Redesigning an antibody Fv against a NifU C-terminal domain

An aspartate at the end of a helix stood out in this site on the NIF system FeS cluster assembly NifU C-terminal domain-containing protein. It was a charged side chain among alanines, glycines, leucines and a pair of cysteines.

Target sequence: MREKVESALAKVRPALQADGGDVELVEVSEGVVKLKLKGACAGCPMSAMTLRDGIERLLKEQIPEIKEVVSV

Starting Fv sequence: VH: EVQLVESGGGLVQPGGSLRLSCAASGFTFGFLPVHWVRQAPGKGLEWVGAIMRLFGMANYADSVKGRFTISADTSKNTAYLQMNSLRAEDTAVYYCARAKPGDIYHPLGYWGQGTLVTVSS VL: DIQMTQSPSSLSASVGDRVTITCRASQVIDKYLAWYQQKPGKAPKLLIYAADSLESGVPSRFSGSGSGTDFTLTISSLQPEDFATYYCQQAFSDLYTFGQGTKVEIK

The two are predicted to dock like this:
Amino acid sequence: MREKVESALAKVRPALQADGGDVELVEVSEGVVKLKLKGACAGCPMSAMTLRDGIERLLKEQIPEIKEVVSV
Amino acid sequence: EVQLVESGGGLVQPGGSLRLSCAASGFTFGFLPVHWVRQAPGKGLEWVGAIMRLFGMANYADSVKGRFTISADTSKNTAYLQMNSLRAEDTAVYYCARAKPGDIYHPLGYWGQGTLVTVSS
Amino acid sequence: DIQMTQSPSSLSASVGDRVTITCRASQVIDKYLAWYQQKPGKAPKLLIYAADSLESGVPSRFSGSGSGTDFTLTISSLQPEDFATYYCQQAFSDLYTFGQGTKVEIK
Repeated sequence: MREKVESALAKVRPALQADGGDVELVEVSEGVVKLKLKGACAGCPMSAMTLRDGIERLLKEQIPEIKEVVSV
Repeated sequence: EVQLVESGGGLVQPGGSLRLSCAASGFTFGFLPVHWVRQAPGKGLEWVGAIMRLFGMANYADSVKGRFTISADTSKNTAYLQMNSLRAEDTAVYYCARAKPGDIYHPLGYWGQGTLVTVSS
Repeated sequence: DIQMTQSPSSLSASVGDRVTITCRASQVIDKYLAWYQQKPGKAPKLLIYAADSLESGVPSRFSGSGSGTDFTLTISSLQPEDFATYYCQQAFSDLYTFGQGTKVEIK
């Protein structure tokens, strides 16, 4: 599962990096994906939640076994 | 040089439709939203909505929700504002704007020059 | 929605005066507050972001302060080119909102 999640995240990293952000995959365990939002992506909690929700939607579309995405 | 150019403004009757474009040059849209902000003649700035192009996620002000749709075309580096069921109170200059990259506070650092929409019988 | 209330709505001042404009948010927005200048017929221009950070190319006579709900834009010595309308704006939520604006007229 970790490999599939990393491959899916690689599709969005260019867009994050273009605006001075990034995302790090911290852990995948029992369908829960832990991400660390970096740089410009680590902004206000409300903006970070919207970005996380978008990433979660993308991951669930590609990997149906994912239960939720959380940020650390 | 970063530029945003709005187009598509004009005169339209109440109940009509119009599509505005926001063409970007000098940068590629990333994850930061593209915003639409309007200003009625003699009035202040009113946020209309924004789209996070990366995920196709848009948010709208209550005054336009259900009537306006924001979209983006990645192949053209362009965002759109589709305005339906137009009313006289939608008469305004429409700006597109983009948040300052590399910053966690996301202020609107870049603005187009605006395009005028007039809704009148 | 987070409401932004500016004060005053307008003011007249002489060149060289110290001008202060205030902005109040209806809830805590930390430092997610920006100030914009708009001259007639032109697009808004970012002046201050993060409540107190000066945007590149903006003269040092402009400064911002505040955190939480109460914010201030100060022009330390008003110049003729500062005749404009000023807006505060919150970027704390996904639904951005502007203050109603403050028109500064130079007498």

All structures and binding outcomes here came from computation, with nothing measured. HC and LC mark the antibody's heavy and light chains, and numbering is sequential along each chain. Each step was compared with the parent sequence, meaning the best design up to that point.

In the starting model, the aspartate, target D19, formed a salt bridge with HC R98 and hydrogen bonds with the backbone of HC F31, L32 and G102. HC F31 and the CDR-H2 loop lay against the target's helices, while the LC met the stretch from target C44 to T50.

The first step examined HC G30N and M57L with LC Y32K and D94H. Predicted binding was diminished. LC Y32 had rested on target C44 and hydrogen-bonded to its backbone, whereas lysine made no lasting contact. Histidine at LC 94 traded a hydrogen bond to target T50 for contact with M46 and M49. HC N30 leaned on target A15, and HC L57 touched T50 instead of G54. The lost hydrogen bonds were plausible costs, though no change was isolated.

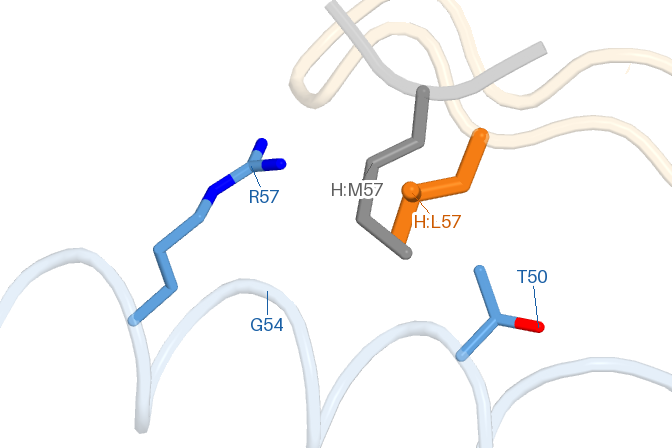
HC M57L near target T50, G54 and R57, with the old side chain gray, the new one orange and target residues blue. Each close-up shows one of several predicted models, with close polar atoms joined by dashes; the text follows the consensus of the predictions, so the two can differ.

With HC G30L, HC F31D and LC A91K, the modelled grip on the target loosened greatly. The variant had no reliable docked structure. HC F31 had nestled among target L16, D19, A40, C41 and L51, and an aspartate would put charge into that largely nonpolar pocket. HC G30 and LC A91 had only grazed the target, but their larger replacements may also have contributed.

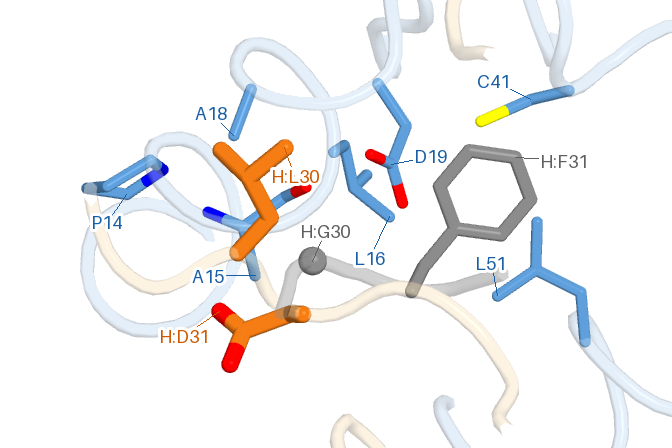
HC F31D and G30L laid onto the earlier design's pose, near target A15, L16, D19 and L51.

According to the structural model, HC L32K, HC A58T and LC D94T increased binding. LC T94 gave up the hydrogen bond to target T50 and settled against M46, a nonpolar neighbor that may suit an uncharged residue. HC K32 kept leucine's contacts with target D19 and brought a complementary charge, although no new salt bridge appeared. HC 58 stayed clear of the target, and HC M57 gained contact with T50. All three changes entered the parent sequence.

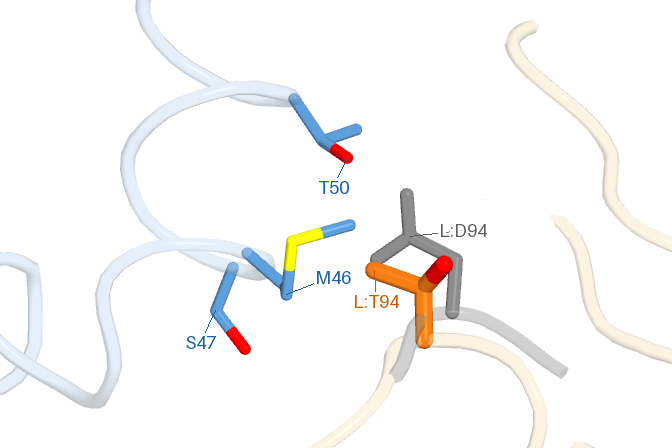
LC D94T beside target M46, S47 and T50.

Next came HC G30D alone, which gave a much worse predicted binder. No dependable pose emerged. The glycine had only brushed target A15, A18 and D19, so its value may have lain in its small size or backbone flexibility. A carboxylate so near D19 could have added repulsion.

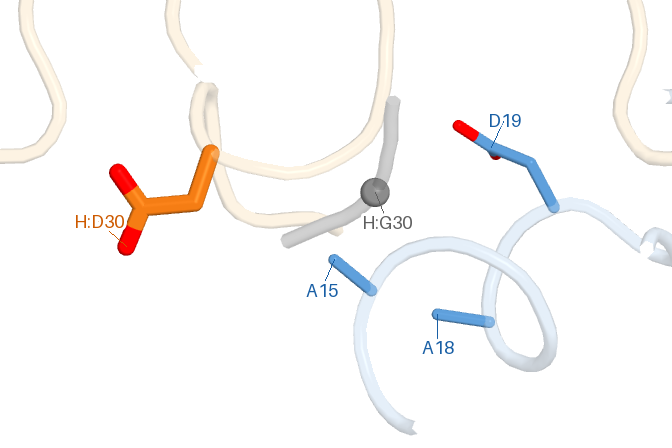
HC G30D laid onto the earlier design's pose, near target A15, A18 and D19.

The calculations indicated that HC G30W, F31V, K32R and G56Y strongly disfavored complex formation. Valine at HC 31 still reached target L16, D19 and L51, but lost A40, C41 and the backbone hydrogen bond to A15, suggesting that it underfilled the pocket. Any benefit from HC W30 touching target A15, or HC R32 bonding to the A40 backbone, did not compensate. HC Y56 found no stable partner.

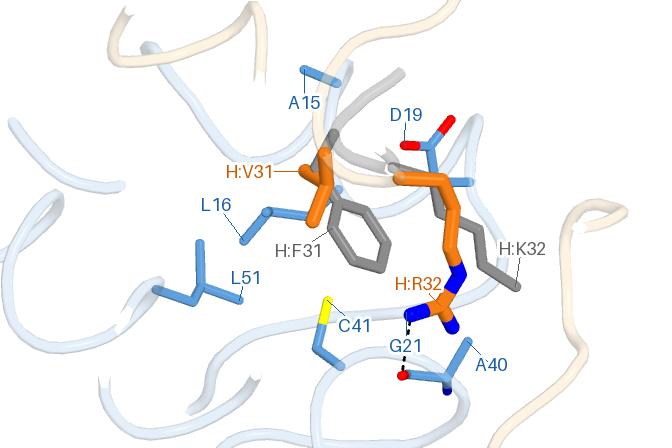
HC F31V and K32R among target A15, L16, D19, A40, C41 and L51.

Relative to the parent sequence, HC L54S made the predicted interaction far weaker. Leucine had covered target V12 and A15, and with serine the complex could not be placed with confidence. This single change suggested that the nonpolar helix face needed a hydrophobic cover, which a short polar side chain could not supply.

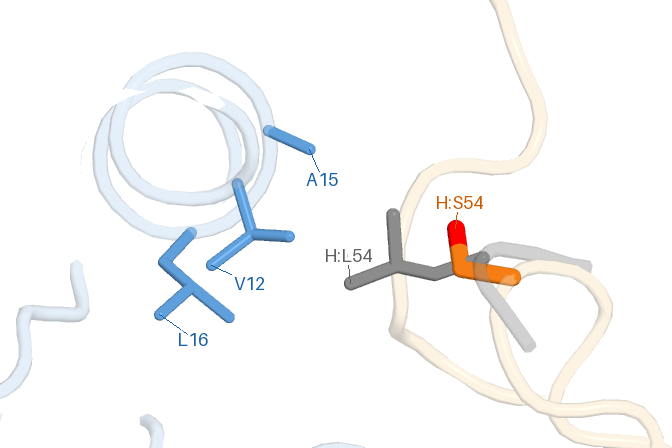
HC L54S beside target V12, A15 and L16.

The following step combined HC F31L and D103G with LC Y32H and F92L. Computed binding was sharply diminished. The model offered no trustworthy arrangement of the chains. Three aromatic residues had been replaced by smaller ones: HC F31 in its pocket, and LC Y32 and F92 against target C44. That loss of surface seemed a likelier cause than removing HC D103, which had scarcely reached target A40.

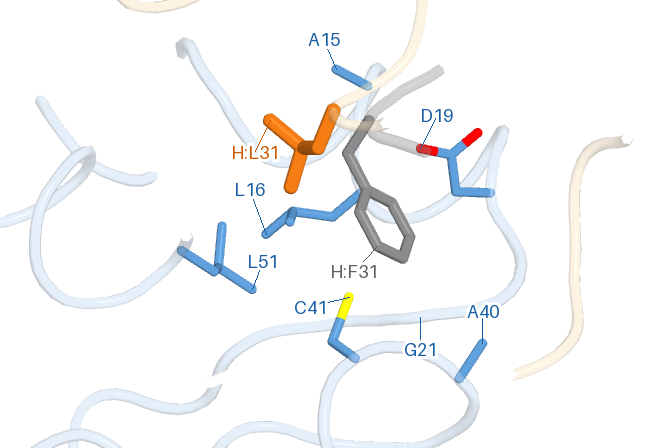
HC F31L among target A15, L16, D19, A40, C41 and L51.

The predicted grip of the HC G102L variant loosened. Leucine preserved the backbone hydrogen bond with target D19 and even added contact with G20, so the contacts did not explain the decline. A side chain here may have crowded or strained CDR-H3.

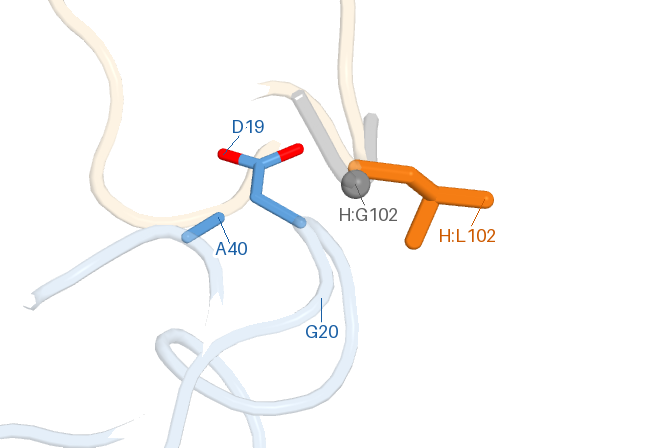
HC G102L near target D19, G20 and A40.

In the model, HC F55H, P101L and D103L greatly decreased binding. The pose became uncertain. HC F55 had lain across target V12, G54 and I55, a nonpolar patch probably less suited to histidine. HC P101 had pressed against target D19 and may have stiffened its loop, while HC D103 had been peripheral. Their separate effects remained unknown.

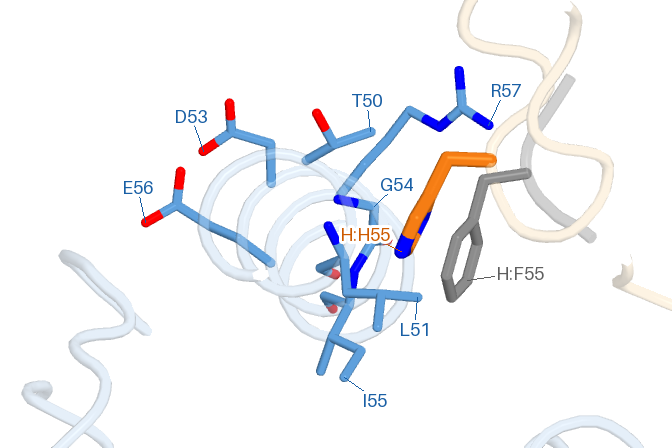
HC F55H laid onto the earlier design's pose, near target L51, G54, I55 and R57.

HC F31Y, L54A and I104E together with LC Y32V yielded a worse predicted binder. Tyrosine at HC 31 retained phenylalanine's contacts except target A40. HC A54 hardly reached target V12 and A15, and LC V32 lost the hold that tyrosine had on G43 and C44. HC E104 touched target G43 instead of A40. Contacts came and went elsewhere, but the two shortened side chains offered the simplest explanation.

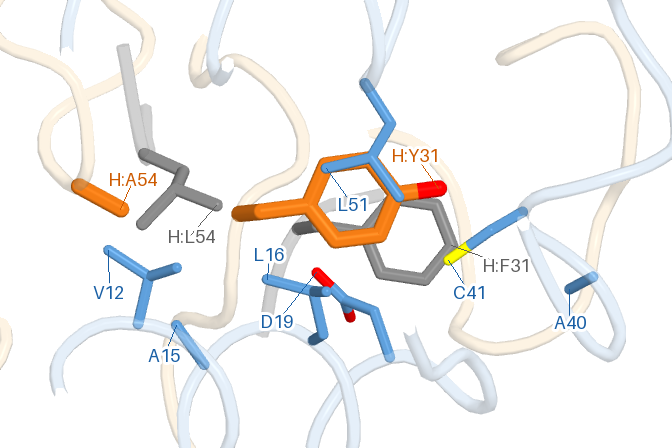
HC F31Y and L54A near target V12, A15, L16, D19 and L51.

The calculations showed that HC G56D and I104L with LC S53T and T94L favored complex formation. HC L104 reached target G43 as well as A40, and LC L94 offered M46 a more hydrophobic partner. Neither HC D56 nor LC T53 held a persistent contact, and LC Y32 lost its hydrogen bond to target C44. Improved nonpolar packing might have explained the gain, though the credit could not be divided. All four changes were carried forward.

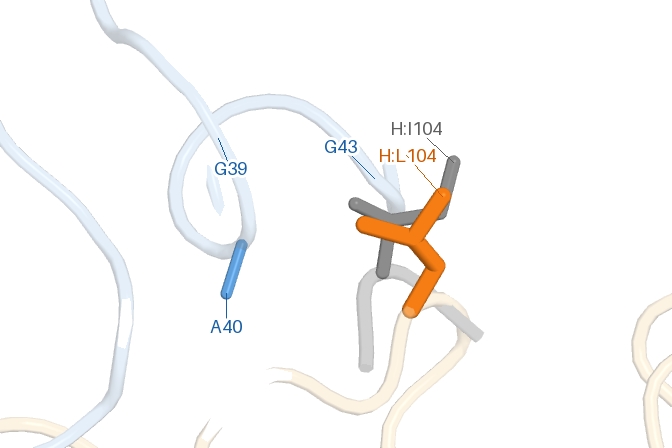
HC I104L beside target G39, A40 and G43.

Against this new parent sequence, HC K32L, HC P101A and LC T53R made the computed interaction much weaker. HC 32 and 101 both kept their contacts with target D19, and LC 53 remained away from the target. However, the unchanged HC F31 lost its backbone hydrogen bond to target A15. Removing a positive charge near D19 or relaxing the proline's constraint could have mattered, but the contacts hardly accounted for so large a drop.

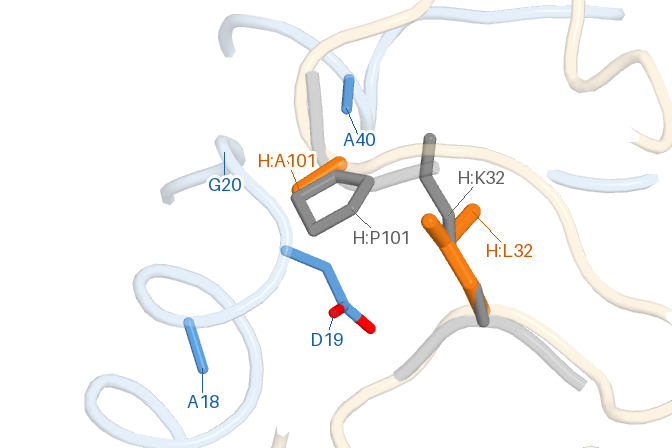
HC K32L and P101A near target A18, D19, G20 and A40.

Another step examined HC G30F, F31I, M52L and F55D. Expected binding fell steeply, and no convincing complex was found. In the parent sequence, HC G30 hydrogen-bonded to target D19 through its backbone, HC F31 filled its pocket, and HC M52 and F55 shared target L51. The changes disturbed both heavy-chain loops at once and put a charge on a nonpolar patch, so several causes were possible.

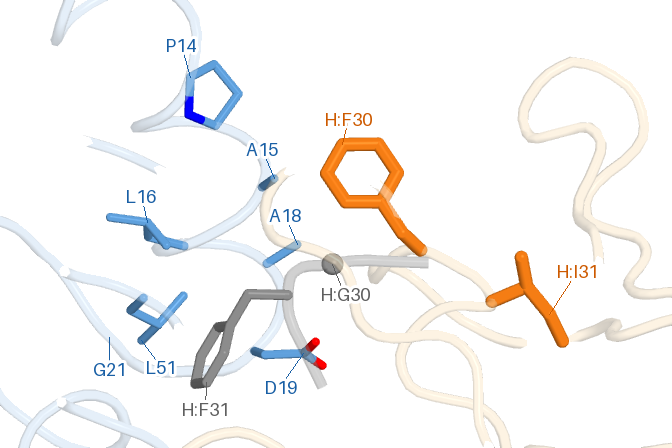
HC F31I and G30F laid onto the earlier design's pose, near target A15, L16, D19 and L51.

With HC L104E alone, the modelled grip tightened. Glutamate lay against target A40 and G43 just as leucine had, so its own contacts did not explain the gain. Elsewhere, LC Y32 recovered its hydrogen bond to target C44 while leaving P45, HC T28 reached A18, and HC M57 reached G54, suggesting a small resettling of the interface. The change joined the parent sequence. Glutamate had appeared here earlier in a losing combination, which showed how companion changes can hide a useful residue.

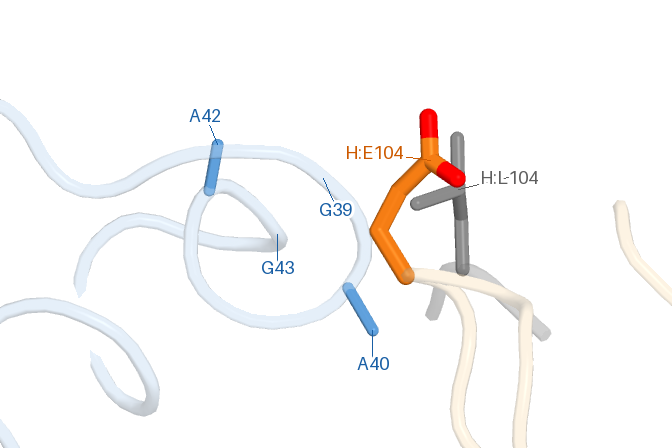
HC L104E beside target G39, A40, A42 and G43.

According to the model, HC G102Q decreased binding. The backbone hydrogen bond with target D19 survived, as it had with leucine. Since both a polar and a nonpolar replacement fared worse, the position probably favored having no side chain.

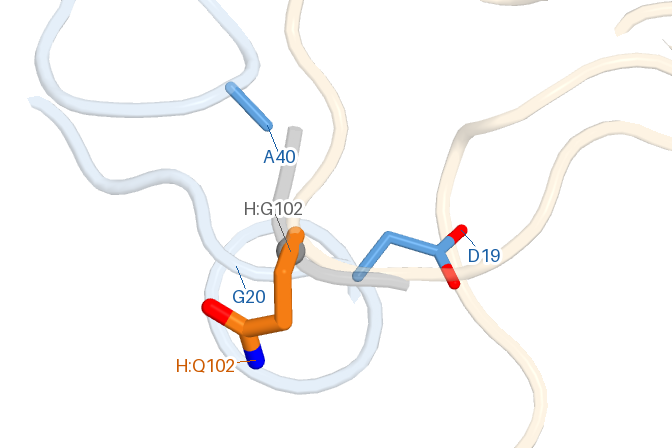
HC G102Q near target D19, G20 and A40.

The best design overall carried HC L32K, G56D, A58T and I104E with LC S53T and D94L. It was predicted to bind far better than the starting Fv, with a confidently modelled interface.

Final Fv sequence: VH: EVQLVESGGGLVQPGGSLRLSCAASGFTFGFKPVHWVRQAPGKGLEWVGAIMRLFDMTNYADSVKGRFTISADTSKNTAYLQMNSLRAEDTAVYYCARAKPGDEYHPLGYWGQGTLVTVSS VL: DIQMTQSPSSLSASVGDRVTITCRASQVIDKYLAWYQQKPGKAPKLLIYAADTLESGVPSRFSGSGSGTDFTLTISSLQPEDFATYYCQQAFSLLYTFGQGTKVEIK

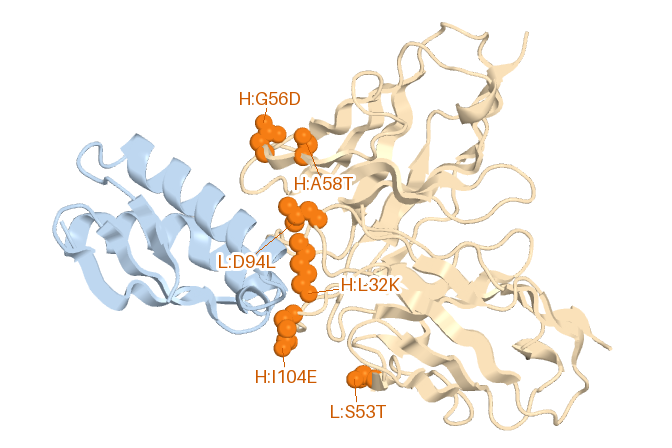
The whole final complex, with the target pale blue, the binder pale orange and side chains that differ from the start as orange spheres.

Taken together, the predictions favored a binder that surrounded target D19 with backbone hydrogen bonds and the HC R98 salt bridge, with HC K32 and P101 alongside. They favored nonpolar cover on the helices: phenylalanine at HC 31 against target L16, C41 and L51, leucine at HC 54 over A15, and phenylalanine at HC 55 over V12, G54 and I55. Around the target's cysteines, the preferred residues were glutamate at HC 104 by A40 and G43, tyrosine at LC 32 on C44, and leucine at LC 94 on M46.

The predictions disfavored replacing the glycines at HC 30 and 102, shrinking the aromatic residues, or putting short polar or acidic side chains on the nonpolar patches. The evidence was most direct at HC 30, 54, 102 and 104, where single changes were tested. The other preferences were inferred from contacts and combined changes.